Q: The target is cold shock-like protein CspA from Vibrio cholerae serotype O1: MSQKMTGSVKWFNETKGFGFISQDNGGQDVFVHFKSIVSEGFKTLAEGQRVSFTVEQGKKGPQAAQVTAL

The starting antibody Fv is: VH: EVQLLESGGGLVQPGGSLRLSCAASGFTFSDYNMSWVRQAPGKGLEWVSSITYRGSTTYYADSVKGRFTISRDNSKNTLYLQMNSLRAEDTAVYYCAREDGDDDSYEAEMDVWGQGTTVTVSS VL: QAVLTQPASLSASPGASASLTCTLRSGLNVGEYSIYWYQQKPGSPPQYLLRYYSDSDKQQGSGVPSRFSGSKDASANAGILLISGLQSEDEADYYCMIIYRLREVFGGGTKLTVL

Predicted starting complex, target first:
């Protein structure tokens, strides 16, 4: 089972469809693809938006999954 | 040889159901996001639904939300589209498409497409 | 109204160049979007051609000849697919795509006739 993590959107480019999340635990920034965002409940994808997520291993490396607004 | 092969299309009455399958081969299926894109006769492309590489997140076009369910079985290298409450406007060729390429960038390109399967909803 | 607008058809001569436009609706800025291009020949599925964001941020699809290239016309608010040295096999439908509100959105397509 993937462990739930928390963090904040570092930046997200809505027109290119990706960005990064800063993890609360001090780990590396985690890539987020727009398709991994559960859009219900989000008011913004700007810096500082609080999120919950899991980290999964993809072809291009680790990335966030099930990204939901906190 | 990277390949996607759709199946499960056919003729169905309005209100009916169909389940489409897309068999993947020649690549590590569980590393890729997948999409369904449809094309009505004589019309352009319409994105229908997408699912992330592990199946954890799904997206739907407004026109199919609540009626269609995308899913995948990574152990069988197969993508599915369950279509319920079908309408005449759902008549189309349905393509499955693999997203992300060999490029190191995180992009949305649909770099591999299947041959399509035809769904006809007769009114 | 439509997010992306493409002309329904375009004709050009073999050996010439064709510029296919993908115009974003008022209120969107083409400079901010990656523009994805697909080719579809009759009876066949679409094939990915290329993505263009900027000259330093673009991608050619696998096996796609270099005579296909992308650009943008900021004054027209449009993505451009340029096909130089037109060949008869370039006769096809061409679709642009962007990510809009977290979803893939296609243009209506342009039928290119090489004659």
């Amino acid at each position: 089972m993937s462990q739930k993590m928390t963090g904040s959107v570092k930046w997200f480019n809505e027109t290119k469809g990706f960005g990064f999340i800063s993890q609360d635990n001090g780990g590396q920034d985690v890539f987020v693809h727009f398709k991994s965002i559960v859009s219900e409940g989000f008011k913004t994808l700007a810096e500082g938006q609080r999120v919950s997520f899991t980290v999964e291993q993809g072809k291009k490396g680790p990335q966030a999954a099930q990204v939901t607004a906190l | 040889e990277v390949q996607l092969l759709e199946s499960g299309g056919g003729l169905v009455q309005p209100g009916g159901s169909l389940r489409l399958s897309c068999a993947a081969s020649g690549f590590t299926f569980s590393d890729y996001n997948m999409s369904w894109v449809r094309q009505a006769p004589g019309k352009g492309l319409e994105w229908v639904s997408s699912i992330t590489y592990r199946g954890s997140t799904t997206y739907y076009a407004d026109s199919v939300k609540g009626r269609f369910t995308i899913s995948r079985d990574n152990s069988k290298n197969t993508l599915y589209l369950q279509m319920n409450s079908l309408r005449a406007e759902d008549t189309a060729v349905y393509y499955c498409a693999r997203e992300d390429g060999d490029d190191d960038s995180y992009e949305a390109e649909m770099d591999v497409w299947g041959q399509g399967t035809t769904v006809t909803v007769s009114s | 109204q439509a997010v992306l607008t493409q002309p329904a058809s375009l004709s050009a001569s073999p050996g010439a160049s064709a510029s296919l436009t993908c115009t974003l609706r008022s209120g969107l800025n083409v400079g901010e979007y990656s523009i994805y291009w697909y080719q579809q020949k009759p009876g066949s599925p679409p094939q990915y051609l290329l993505r263009y964001y900027s000259d330093s941020d673009k991608q050619q699809g696998s096996g796609v000849p270099s005579r296909f290239s992308g650009s943008k016309d900021a004054s027209a608010n449009a993505g451009i697919l340029l096909i130089s040295g037109l060949q008869s096999e370039d006769e096809a439908d061409y679709y642009c795509m962007i990510i809009y509100r977290l979803r893939e959105v296609f243009g209506g397509g342009t039928k290119l006739t090489v004659l």

A: Every structure and binding effect here, however plausible, is predicted rather than measured.

Q: With each chain numbered sequentially, H: and L: marking the binder's heavy and light chains and target residues unprefixed, rate H:Y59L in CDR-H2 as positive, negative, or null for affinity.

A: Strongly positive, by prediction. The starting design cannot be placed reliably on the target, so the tyrosine's contacts are unknown. The leucine rests against K35 and V38, suggesting that a compact aliphatic group fits better than a large ring. This variant becomes the working design.

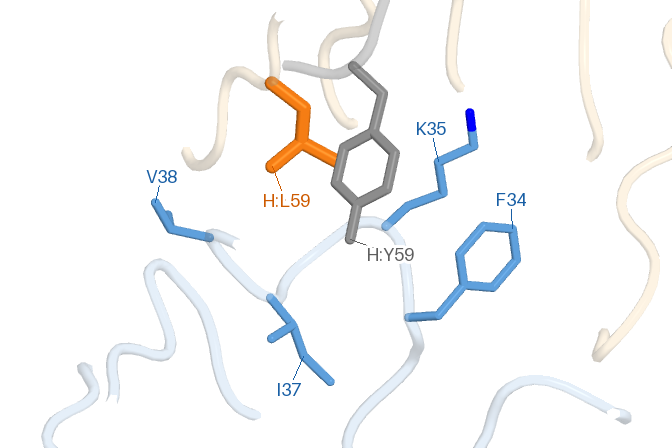
H:Y59L is shown near K35 and V38, with the old side chain gray, the new one orange and target residues blue. These views use one predicted model apiece and draw its polar contacts as dashes; the text follows the consensus of the predictions, so the two can differ.

Q: In CDR-L3, L:L102 touches F12 and I37. Does L:L102V outperform the working design at binding?

A: No, they are predicted to perform alike, so leucine stays. Valine contacts F12 and F34, apparently covering this hydrophobic patch about as well.

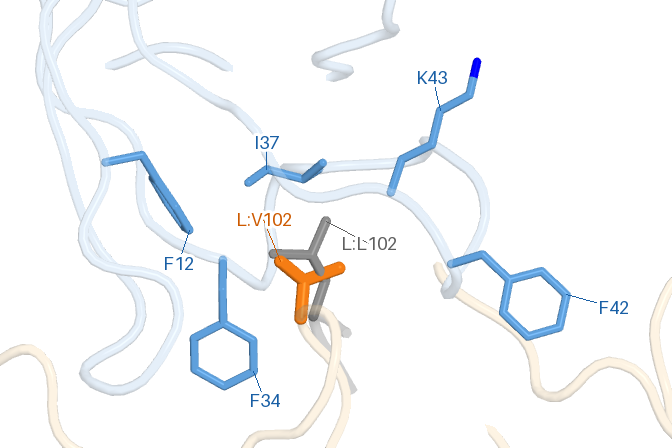
L:L102V is shown with F12, F34 and I37.

Q: H:T57 touches S36 and hydrogen-bonds to the Q66 backbone, while H:G101 in CDR-H3 has no lasting contact. Could H:T57N with H:G101D cost the binder some grip?

A: No, the predicted grip tightens greatly, and both are kept. The asparagine bonds to the backbones of S36 and Q66, and the aspartate forms a salt bridge with K60. Either could explain the gain, since they arrive together.

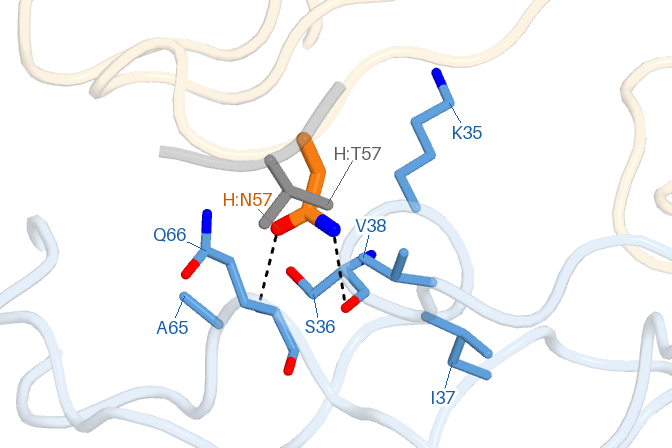
H:T57N is shown with S36 and Q66.

Q: L:I99 in CDR-L3 lies against G17 and F34. Is L:I99R positive, negative, or null for affinity?

A: Strongly negative in the predictions, so isoleucine stays. No reliable binding arrangement remains. A long, charged side chain probably suits this close, nonpolar contact poorly.

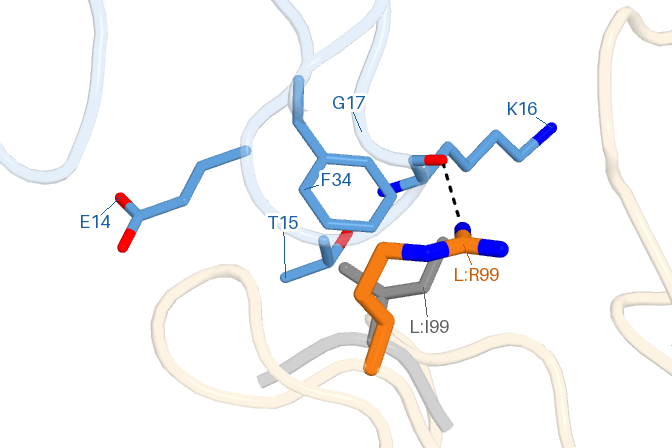
L:I99R is shown with K16, G17 and F34.

Q: H:E107 in CDR-H3 leans on K16 and F18. Does H:E107Q bind better than the working design?

A: No, their computed binding is similar, and glutamate is retained. Glutamine only grazes H33, while H:D102 gains a salt bridge with K59. The old contacts may be dispensable, or offset by such shifts.

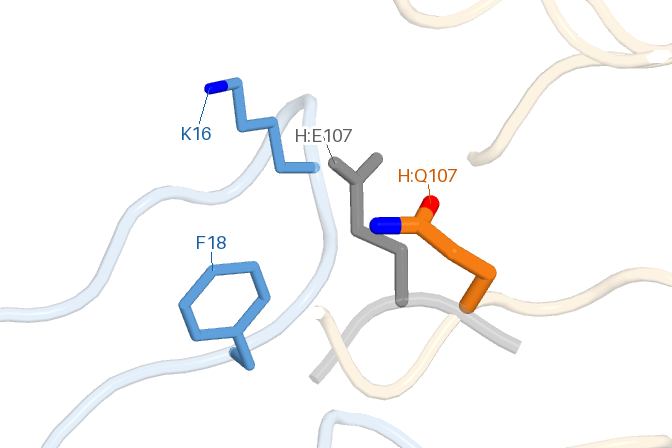
H:E107Q is shown with K16 and F18.

Q: H:L59 now rests against K35. Could H:L59M loosen the binder's hold?

A: Yes, the modelled hold loosens, so leucine remains. Methionine still touches K35, but nearby H:N57 trades its backbone bonds to S36 and Q66 for others. Leucine's branched shape may seat this loop better.

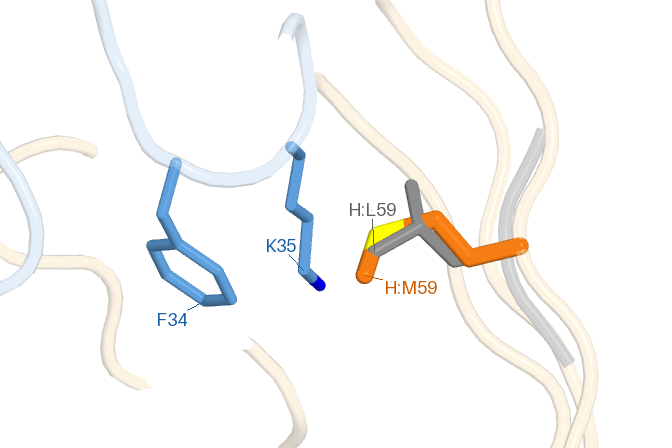
H:L59M is shown with F34 and K35.

Q: L:I99 touches G17 and F34, while L:E104 touches F34 and pairs with the charge of K35. How does L:I99Y with L:E104W rate for affinity?

A: Strongly negative, as computed, and neither is kept. Tyrosine spreads across E14 through G17 and F34, and tryptophan retains F34. But K35 loses that salt bridge and its hydrogen bonds from H:S35 and H:S50. Stripping the lysine of partners plausibly outweighs the added contact, though neither substitution can be blamed alone.

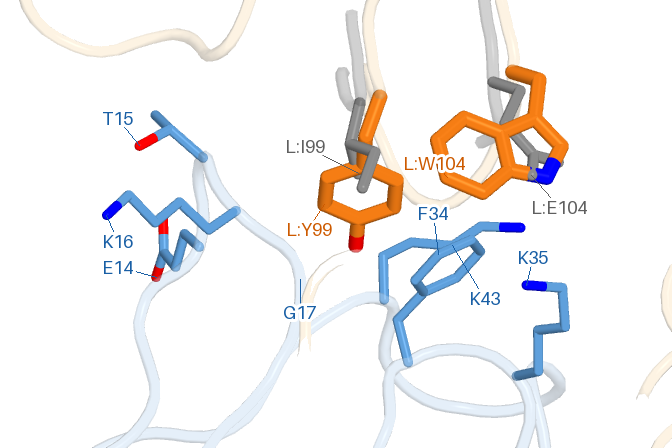
L:I99Y and L:E104W are shown with E14 through G17, F34 and K35.

Q: L:R101 in CDR-L3 makes no consistent target contact. Does L:R101A outperform the working design?

A: No, it is predicted to underperform and is dropped. Alanine merely brushes K43, which explains little. The effect may be indirect, as the salt bridge between H:D100 and K59 disappears.

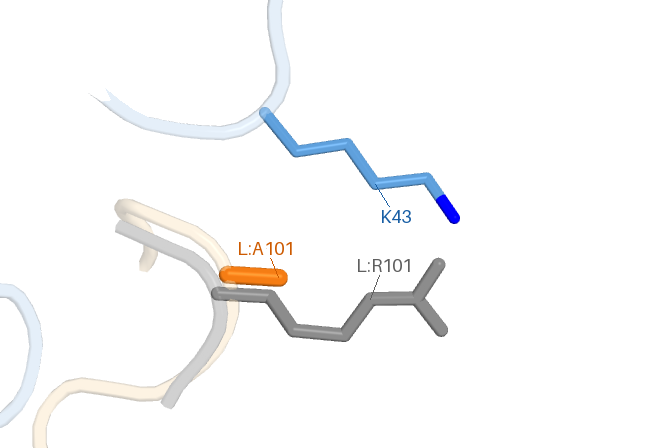
L:R101A is shown with K43.

Q: H:S56 in CDR-H2 hydrogen-bonds to E56 and, through its own backbone, to Q66. Could H:S56L weaken the grip?

A: Yes, the expected grip weakens, so serine stays. Leucine touches both residues but makes neither bond, probably a poor exchange on this polar surface.

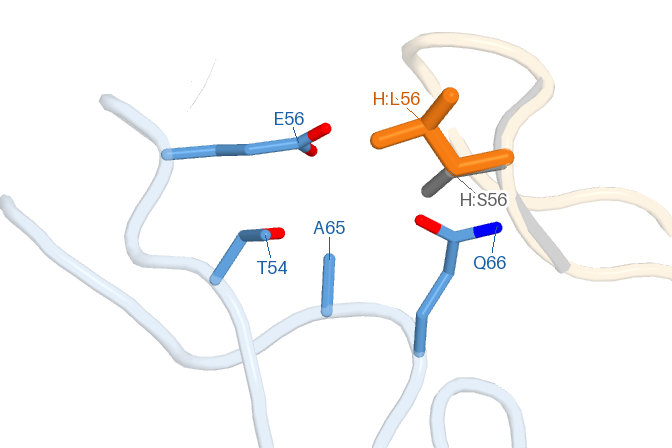
H:S56L is shown with E56 and Q66.

Q: L:L102 currently sits against F12 and F34. Rate L:L102G for affinity.

A: Strongly negative, by prediction, and it is discarded. The binder no longer settles into a dependable position. Since valine is tolerated, the likely problem is losing hydrophobic cover for the rings altogether, perhaps with added loop flexibility.

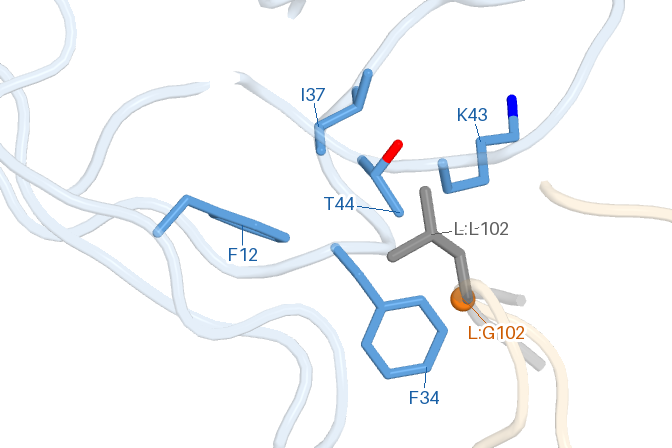
L:L102G is shown with F12, F34 and I37.

Q: H:Y106 in CDR-H3 meets F18, F20 and F31, and L:Y33 in CDR-L1 meets T15. Does H:Y106L with L:Y33N beat the working design?

A: No, its predicted binding falls far short, and both tyrosines stay. Asparagine still touches T15, while leucine keeps F18 and F31 but misses F20. A broad ring may span this aromatic surface better, although the pair does not isolate that effect.

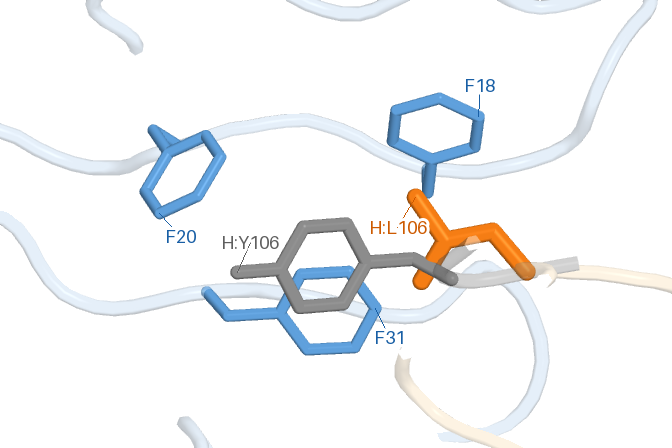
H:Y106L is shown with F18, F20 and F31.

Q: L:E32 in CDR-L1 touches T15 and bonds to it through its own backbone, and L:L102 covers F12 and F34. Could L:E32T with L:L102I cost some grip?

A: Yes, the modelled grip loosens greatly, so neither is adopted. Threonine preserves the T15 contacts. Isoleucine keeps F34 but leaves F12 for S39, K43 and T44. Leucine and valine both reach F12, making its loss a plausible cause, but removing the glutamate may also matter.

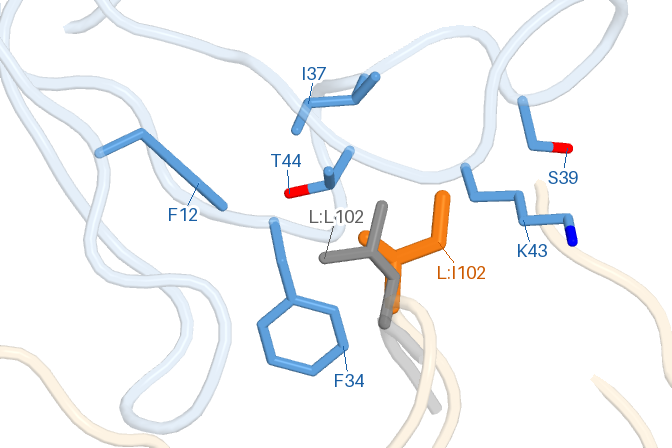
L:L102I is shown with F12, F34, S39, K43 and T44.

Q: H:N57 hydrogen-bonds to the backbones of S36 and Q66. Is H:N57D positive, negative, or null?

A: Positive for predicted affinity, and it joins the working design. Aspartate gives up the S36 bond while still touching that residue, and bonds to both the backbone and side chain of Q66. That double attachment may anchor the loop better. Elsewhere, H:Y53 gains contact with Q63, and L:L102 with I37.

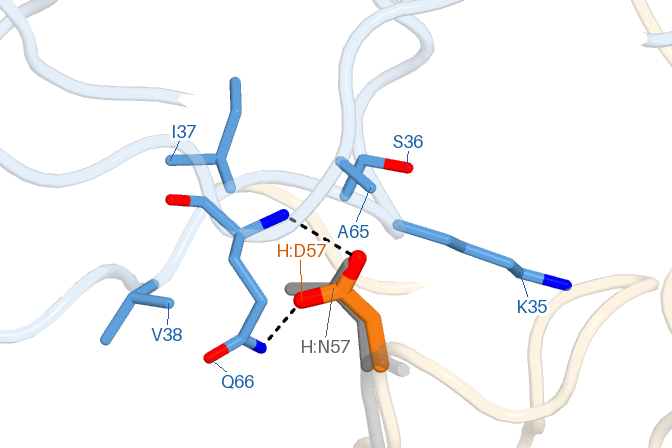
H:N57D is shown with S36 and Q66.

Q: In CDR-H3, H:D100 forms a salt bridge with K59, and H:D104 just skims K60. Does H:D100Q with H:D104Q outperform the working design?

A: No, it underperforms in the predictions, and both aspartates remain. H:Q100 finds no stable partner, and H:Q104 still hardly reaches K60. Less negative charge beside two lysines is the likely drawback.

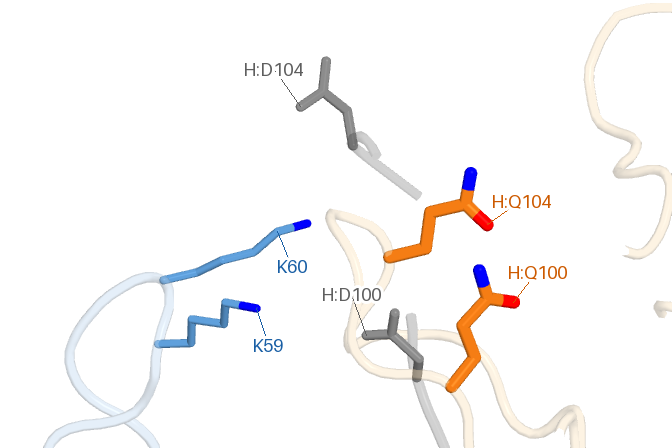
H:D100Q and H:D104Q are shown with K59 and K60.

Q: H:E99 forms a salt bridge with K35, as H:D100 does with K59. Could H:E99Q with H:D100Q weaken the hold?

A: Yes, the computed hold weakens sharply, and the pair is rejected. H:Q99 manages a hydrogen bond to K35, but both salt bridges vanish. The previous variant shares H:D100Q and suffers less, suggesting that charge matters more at H:E99 than at H:D104.

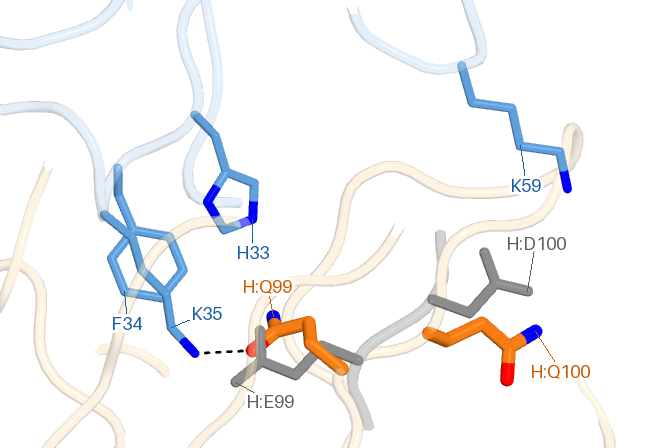
H:E99Q and H:D100Q are shown with K35 and K59.

Q: H:D100W replaces that same partner of K59, with nothing else changed. How does it rate?

A: Slightly negative for predicted affinity, so aspartate stays. Tryptophan lies against F31 and H33, and its backbone bonds to K59. These contacts may repay much of the lost salt bridge, which glutamine shows no sign of doing.

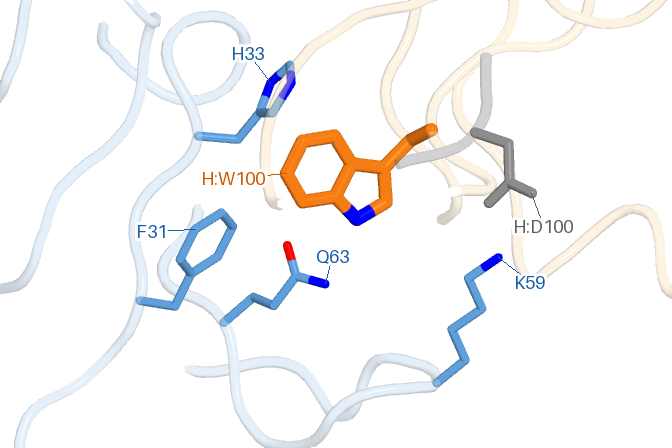
H:D100W is shown with F31, H33 and K59.

Q: H:S56 still bonds to E56 and Q66. Does H:S56H bind better than the working design?

A: No, the predictions suggest it probably underperforms, and serine is kept. Histidine preserves both bonds and touches M1, but H:D57 loses its bond to the Q66 side chain and H:Y106 loses F20. As with leucine, extra bulk may disturb the fit.

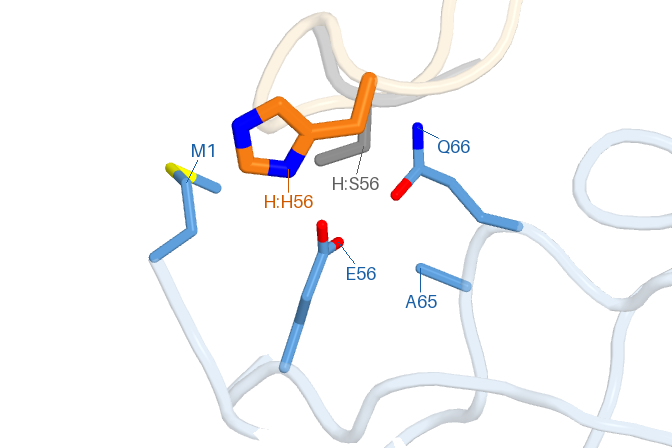
H:S56H is shown with M1, E56 and Q66.

Q: Which design comes out best overall?

A: The one carrying H:Y59L, H:T57D (by way of asparagine) and H:G101D, which is predicted to bind far better than the start, with a confidently modelled interface: VH: EVQLLESGGGLVQPGGSLRLSCAASGFTFSDYNMSWVRQAPGKGLEWVSSITYRGSDTLYADSVKGRFTISRDNSKNTLYLQMNSLRAEDTAVYYCAREDDDDDSYEAEMDVWGQGTTVTVSS VL: QAVLTQPASLSASPGASASLTCTLRSGLNVGEYSIYWYQQKPGSPPQYLLRYYSDSDKQQGSGVPSRFSGSKDASANAGILLISGLQSEDEADYYCMIIYRLREVFGGGTKLTVL

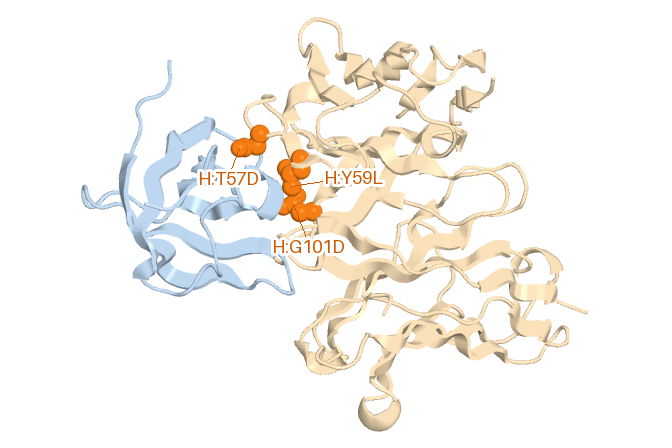
The final complex is shown with the target pale blue, the binder pale orange and the side chains changed from the start as orange spheres.

Q: What does this target want from a binder?

A: The predictions favor acidic partners for its lysines. K35 pairs with H:E99 and L:E104, supported by hydrogen bonds from H:S35 and H:S50 and by contact with H:L59, where leucine does better than tyrosine or methionine. H:D100 pairs with K59, and H:D101 with both K59 and K60.

They also favor hydrophobic cover for its phenylalanines: aromatic H:Y106 across F18, F20 and F31, aliphatic L:I99 on F34, and leucine or valine at L:102 reaching F12. Beside E56 and Q66, they prefer small hydrogen-bonding residues, H:S56 and H:D57.

They argue against neutralizing the acids that face K35 and K59, enlarging H:S56, putting arginine at L:99, removing the side chain of L:L102, or trimming L:R101 just because it lacks a target contact.